User: My target is a cytosolic fatty-acid binding domain-containing protein from Pieridae, possibly just one domain of it.

Target: MDFLGKIYKLDRSENFEEFLASLNLPEDKIAQIKIKTSQTLTKEGDNYVLTTILPDGKKEMKFQSGVEFDEKVSPEVTAKTTFTVSGNKVTQKQTFDDGKTINYVREFTADTLKVTLTSSFWDGTAVRYYVAE

Starting minibinder: MYIDLKGMSKAELYEYARQLVDWVYDVFQEAKDGGEEAKTEAVEALEYARVRLIEIAAELKEQ

The predicted pose of the binder on its target:
């Protein structure tokens, strides 16, 4: 799989500002979400690591396909999260304590990563486009 | 996504704060001769670092 281990840098977005507005979060939390990041996905056996590269460090999420885990989204917020891997397509579903959900569909190619965001509380669709370095 | 400060020592927190300030300085140095996109990105970096520095200060006060 030629996309594993590659670093994909955020290039552009569609409807992301509208998605951010739908979150009804304080401006300081929005600032933390808006910062440009890069992502890389690695695999060892049945274990995957999705690494988000931040300006001030990195954050790793370790998972197995189809196995729910507790994702600490912020110091105060934990989601029940399941990733599902099917070929070059990786879906992520977050379920929060209030029953709200956010869904991410990641589609990898050798040169690009397209992330499509939908939710239970906003009727729109946001897309983030990444380019391999 | 966020970086968890609870696992950091005081020394690590001081160094982290210094690195954030250095990073913002570098971004603004590049932006002063850049276009509107570069200047917008610099302001976003400043907003990000401000939030992180407030969190670091709060953690240092608790330790």

How does the binder sit?

Model: This 63-residue design has no reliable placement on the target. All structures and binding changes here come from computed assessments of predicted interfaces, not from measurements. Each variant is built on and compared with the reference, the best design so far.

User: Is the variant with E to D at position 41 and Y to L at position 48 better, worse or tied?

Model: Worse, by prediction. These mutations in the binder's second helix shorten an acid and remove an aromatic ring. Neither design docks convincingly, so contacts cannot explain the result.

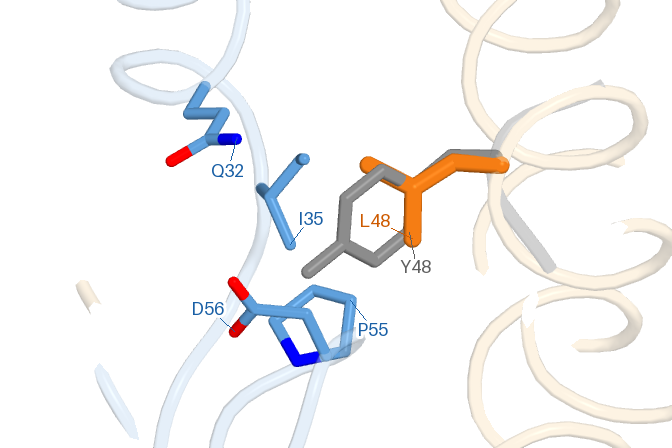
Y to L at position 48 near target Q32, I35, P55 and D56, with the old binder overlaid on the new pose (old side chain gray, new orange, target residues blue). Here and below, any dashes link polar atoms that lie close in one sampled model; a bond that most other predictions lack is treated as absent in the text.

User: Would D to E at position 4, E to Y at position 44 and V to Q at position 51 change binding?

Model: Yes, it is predicted to weaken. The binder's opening loop gains a longer acid, and its second helix a ring and an amide, but placement remains uncertain.

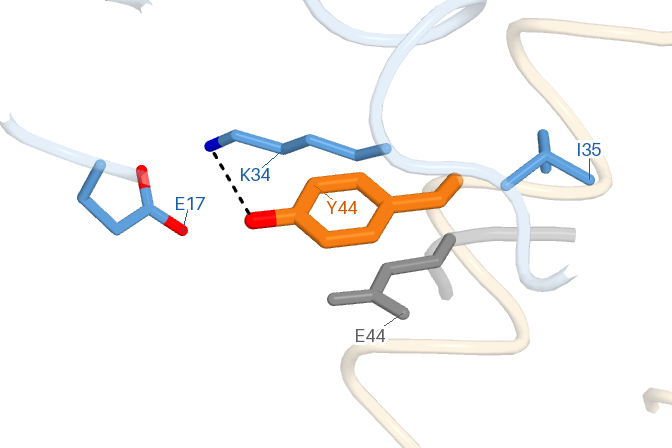
E to Y at position 44, with target E17, K34 and I35.

User: How do Y to P at position 2, I to K at position 3 and R to N at position 52 alter recognition?

Model: Predicted recognition is about unchanged. Adding proline and moving a positive charge from helix to loop leaves the pose unresolved. The start remains the reference.

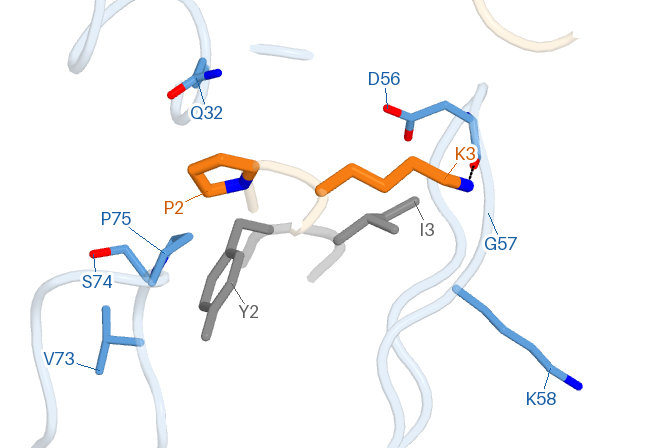
Y to P at position 2 and I to K at position 3, with target Q32, D56 to K58 and V73 to P75.

User: Would E to Q at position 41, A to L at position 45 and Y to D at position 48 give me a better binder?

Model: No, a worse one is expected. These positions share a face of the second helix, but no dependable pose points to a cause.

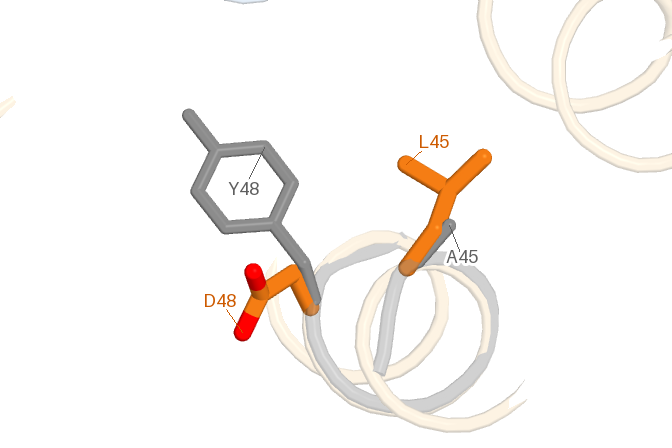
Y to D at position 48 and A to L at position 45, with the old binder overlaid on the new pose and no target residue near enough to draw.

User: Do A to P at position 45, E to A at position 47 and R to F at position 52 cost affinity?

Model: Yes, computed affinity falls. Proline may disrupt the second helix, though there are no trustworthy contacts to consult.

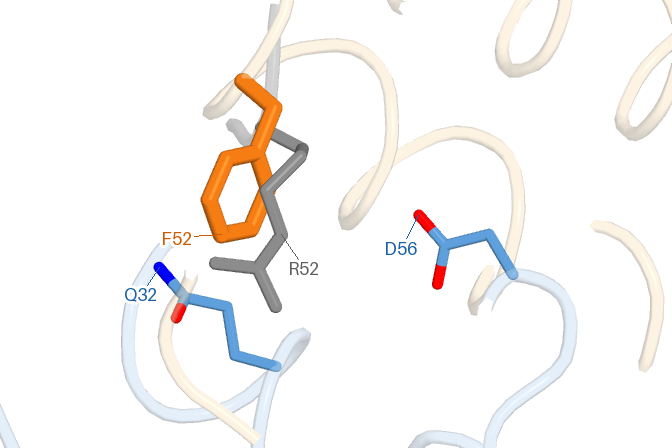
R to F at position 52, with target Q32 and D56.

User: How would you tag R to F at position 52 alone?

Model: Worse, in the prediction. Exchanging this positive charge for a hydrophobic ring is unfavorable even without the proline. The pose is still undetermined.

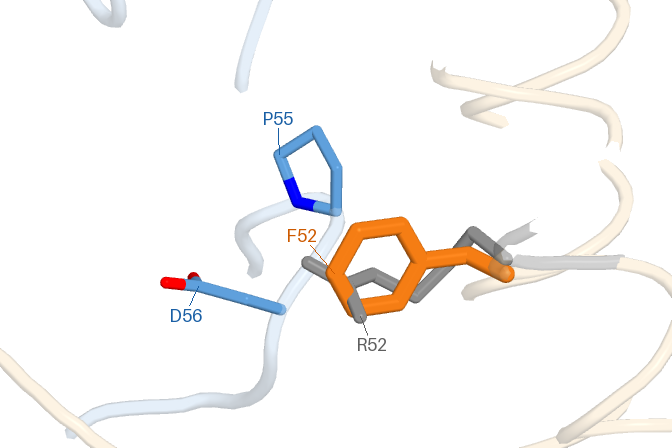
R to F at position 52 near target P55 and D56, with the old binder overlaid on the new pose.

User: Would V to N at position 51 make it bind any differently?

Model: Yes, more weakly, as modelled. A hydrophobic side chain may suit this helical site better than an amide, but without a settled pose that is conjecture.

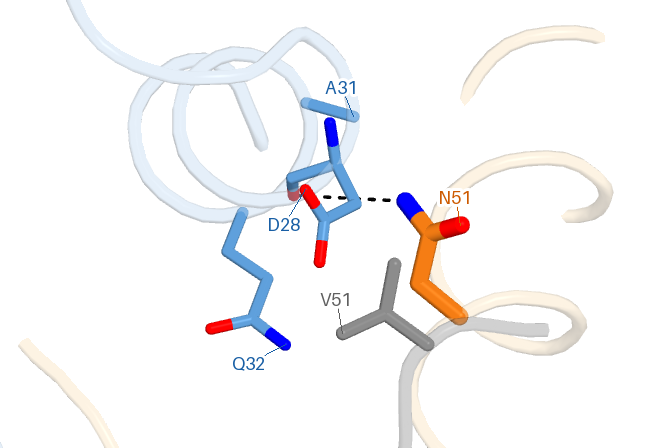
V to N at position 51, with target D28, A31 and Q32.

User: What do Q to K at position 19 and W to H at position 23 do to recognition?

Model: Predicted recognition improves greatly, and a defined pose appears. From the binder's first helix, K19 rests against target D56 and H23 against target P55. Lysine plausibly complements the acid, while the smaller ring may fit this target loop better, though neither mutation is tested alone. This variant becomes the reference.

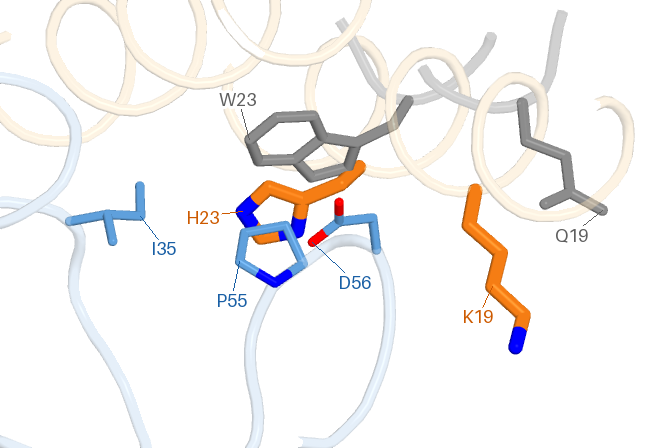
W to H at position 23 and Q to K at position 19, with target I35, P55 and D56.

User: Would ordering Y to M at position 2 with E to Q at position 41 get me a better binder?

Model: No, a far worse one is predicted. Binder Y2 makes a backbone hydrogen bond to target K59 and lies against K72, S74 and P75, whereas M2 meets target Q32 instead. Binder Q41 still touches target K36 but, being neutral, loses E41's salt bridge. Either loss could matter.

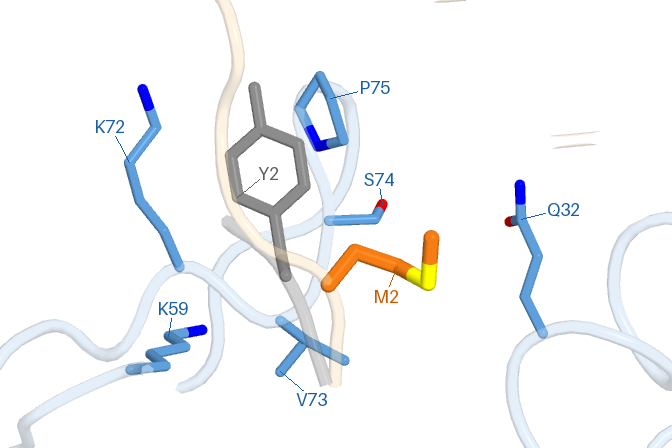
Y to M at position 2, with target Q32, K59 and K72 to P75.

User: Is less affinity retained with Y to R at position 2 and R to S at position 52?

Model: Yes, less is predicted. Binder R2 trades tyrosine's contacts for target Q32, and neighboring I3 leaves target K58. The short, neutral S52 only grazes target Q32 and D56, giving up arginine's salt bridge to D56.

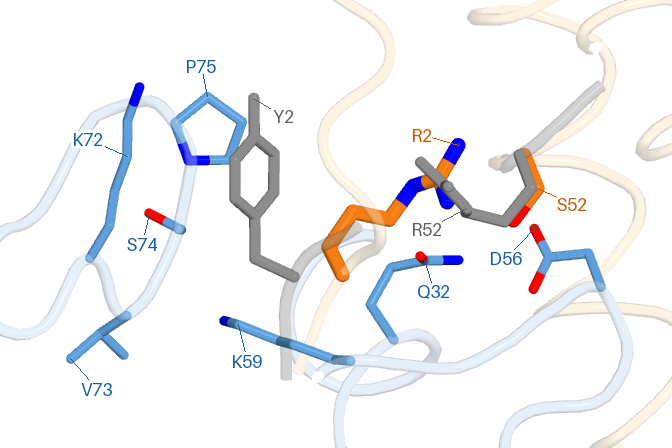
Y to R at position 2 and R to S at position 52, with target Q32, D56, K59 and K72 to P75.

User: Better, worse or tied: I to L at position 3 with E to I at position 37?

Model: Far worse, as computed, and the pose becomes uncertain. Binder I3 lies against target L54, D56, G57 and K58, while binder E37 has no lasting contact. Altered loop packing is a possible cause, but losing the acid could also contribute.

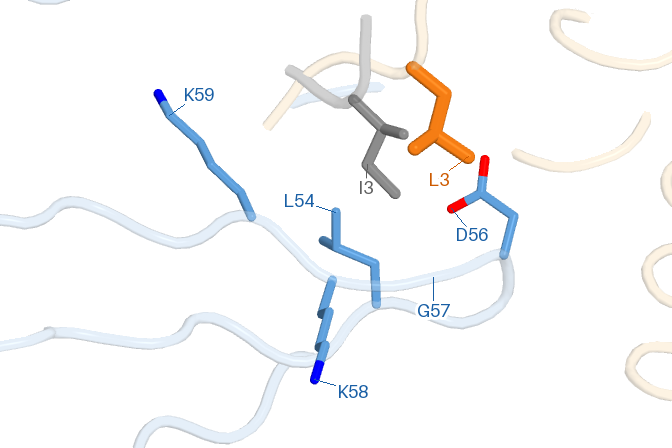
I to L at position 3, with target L54 and D56 to K59.

User: Would K to E at position 19 and E to T at position 41 affect binding?

Model: Yes, predicted binding is far weaker, with no reliable pose. An acid replaces the lysine beside target D56, inviting repulsion, and threonine cannot keep the salt bridge to target K36.

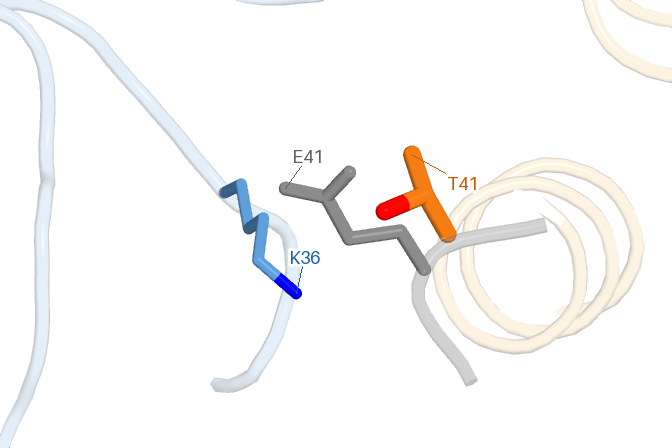
E to T at position 41, with target K36.

User: How does recognition respond to M to Q at position 1, E to Q at position 41 and Y to E at position 48?

Model: It worsens sharply in the prediction, and clear placement is lost. In the reference, binder M1 touches target T52, L54 and K59, while binder Y48 covers target Q32, I35 and P55 and hydrogen-bonds to D56. The polar replacements probably sacrifice that packing, along with the bridge to target K36.

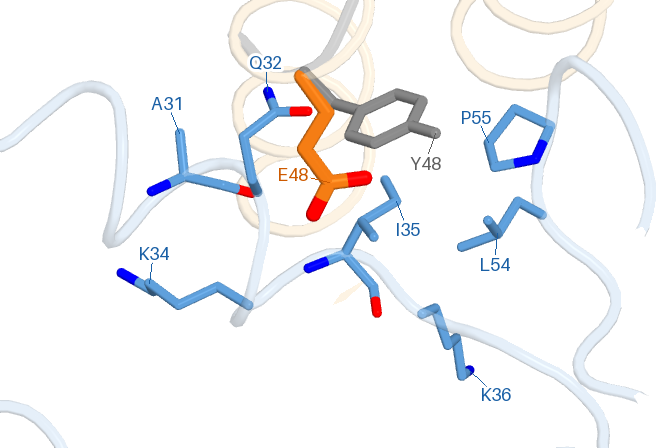
Y to E at position 48, with the variant overlaid on the earlier pose near target A31, Q32, K34 to K36, L54 and P55.

User: Would M to V at position 1, Y to L at position 2 and H to W at position 23 be a better order?

Model: No, expect a far worse binder. Binder V1 keeps only target L54, L2 keeps only target P75, and I3 loses most of its packing. Binder W23 reaches target I35 as well as P55, Y16 gains a hydrogen bond to target D56, and E37 bridges to target K36, apparently without compensating.

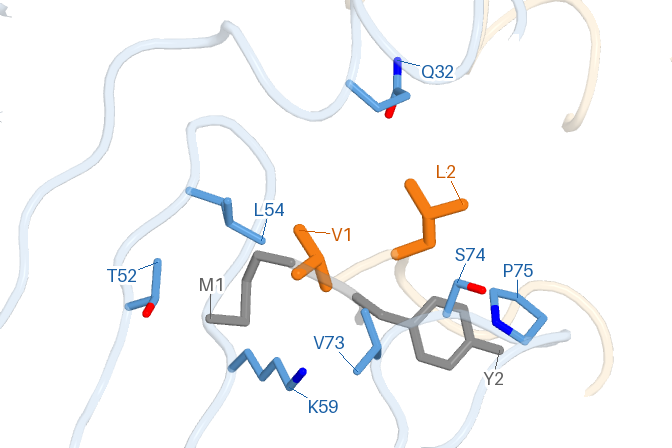
Y to L at position 2 and M to V at position 1, with target Q32, T52, L54, K59 and V73 to P75.

User: Does Y to R at position 16 leave less affinity?

Model: No, predicted affinity is much higher. Tyrosine in the first helix simply rests against target D56, whereas arginine adds a salt bridge and a hydrogen bond to its backbone, which likely explains the gain. Binder M1 also gains a backbone hydrogen bond with target Q32, while I3 leaves target D56 to K58. This is the new reference.

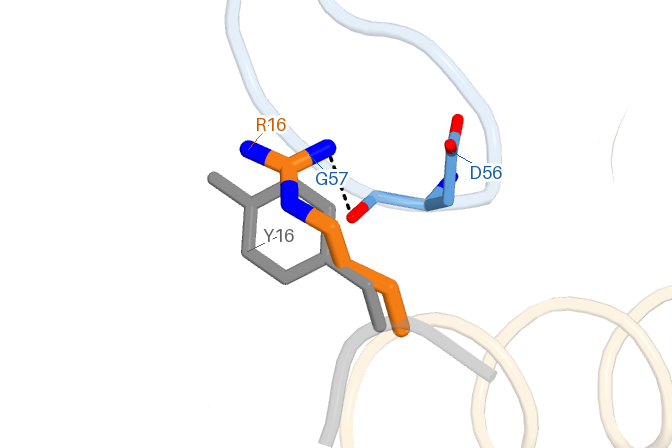
Y to R at position 16, with target D56 and G57.

User: Which tag fits E to L at position 44?

Model: Worse, by prediction. Binder E44 touches target K34 but sits near the like-charged E17. Leucine removes that apparent conflict and contacts target A31, K34 and I35, yet binder R16 loses its salt bridge to target D56. That distant loss may outweigh the local packing.

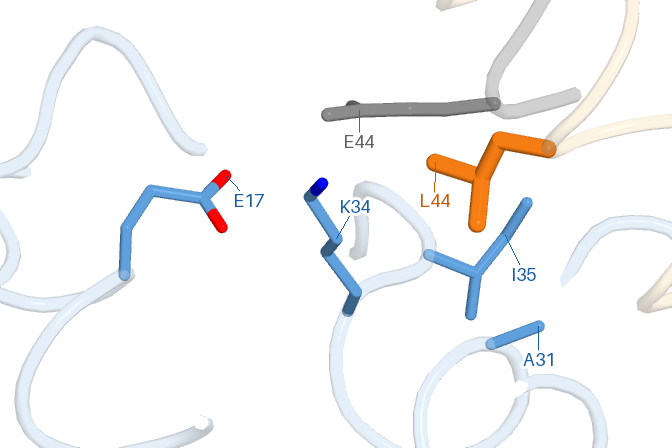
E to L at position 44, with target E17, A31, K34 and I35.

User: Would binding differ with R to L at position 16 and E to G at position 44?

Model: Yes, it is modelled as far weaker. Binder L16 touches target D56 without arginine's polar bonds, and G44 leaves target K34, merely brushing I35. Binder M1 and Y2 lose their backbone hydrogen bonds. New I3 packing and a bridge from binder D4 to target K72 seem insufficient.

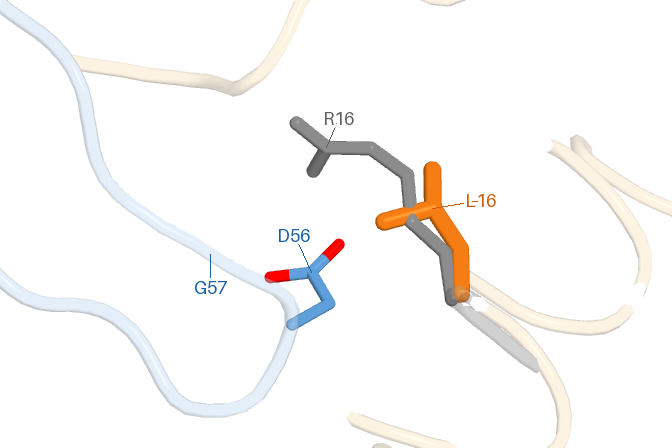
R to L at position 16, with target D56 and G57.

User: How does A to G at position 45 alter recognition?

Model: Computed recognition is essentially unchanged. Both residues only skim target I35, so the methyl group probably adds little. The reference stays.

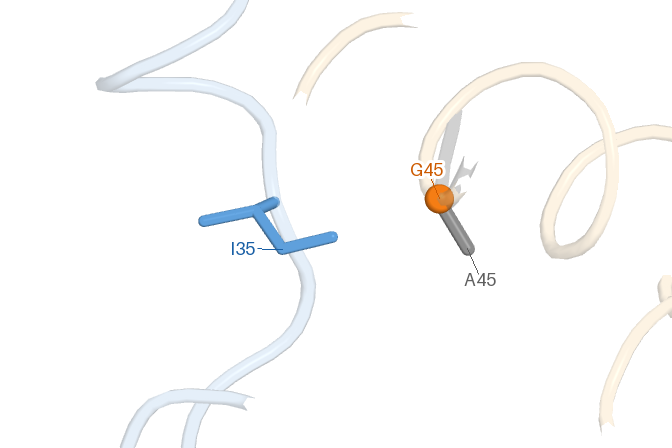
A to G at position 45, with target I35.

User: Would ordering I to V at position 3, Y to E at position 14 and V to S at position 27 give me a better binder?

Model: Yes, a better one is predicted, and it becomes the reference. Binder I3 rests on target L54, while the smaller V3 scarcely reaches L54 or K59. Positions 14 and 27, in the first helix, make no persistent target contact before or after, so contacts do not explain the gain.

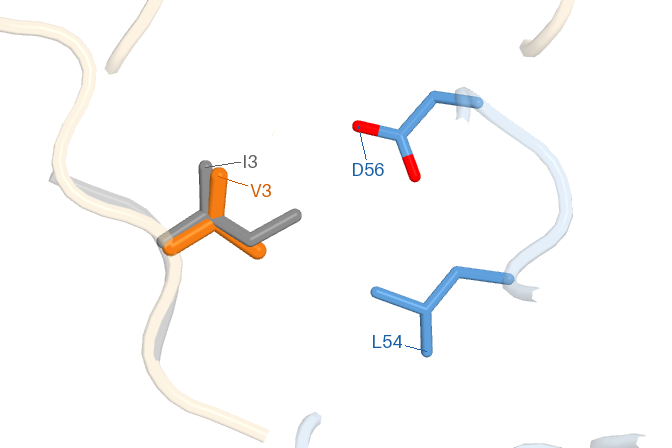
I to V at position 3, with target L54 and D56.

User: Which design is best overall?

Model: That variant, which carries V3, E14, R16, K19, H23 and S27. It has a confidently modelled interface and is predicted to bind far better than the start.

Its sequence: MYVDLKGMSKAELEERARKLVDHVYDSFQEAKDGGEEAKTEAVEALEYARVRLIEIAAELKEQ

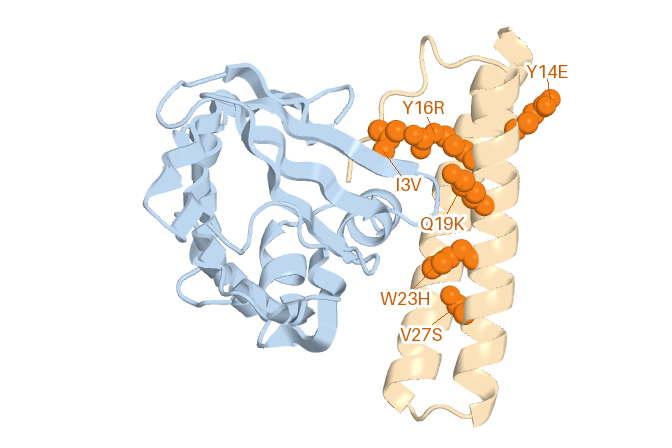
The whole final complex, with the target pale blue, the binder pale orange and side chains that differ from the start as orange spheres.

User: What does this target want from a binder?

Model: The predictions favor positive side chains around target D56: binder R16 and R52 form salt bridges there, with K19 and L20 alongside. Arginine at 16 has the clearest support, since its gain comes from a single mutation. Nearby, the compact ring of binder H23 meets target P55, and Y48 supplies aromatic packing and a hydrogen bond to target D56.

In the opening loop, they favor a long hydrophobic M1 against target T52, L54 and K59, and an aromatic Y2 along target K72 to P75. In the second helix, acidic E41 pairs with target K36, and V51 lies against target D28 and Q32. Much of this evidence comes from combined mutations. Binder R50 bridges to target D28 and E55 hydrogen-bonds to target Q32, but neither is varied.

The predictions argue against removing positive charge or adding acids near target D56, trimming the binder's first two side chains, or putting an amide at 51. They also prefer glutamate to leucine at 44, a warning against adding local packing at the expense of a salt bridge elsewhere.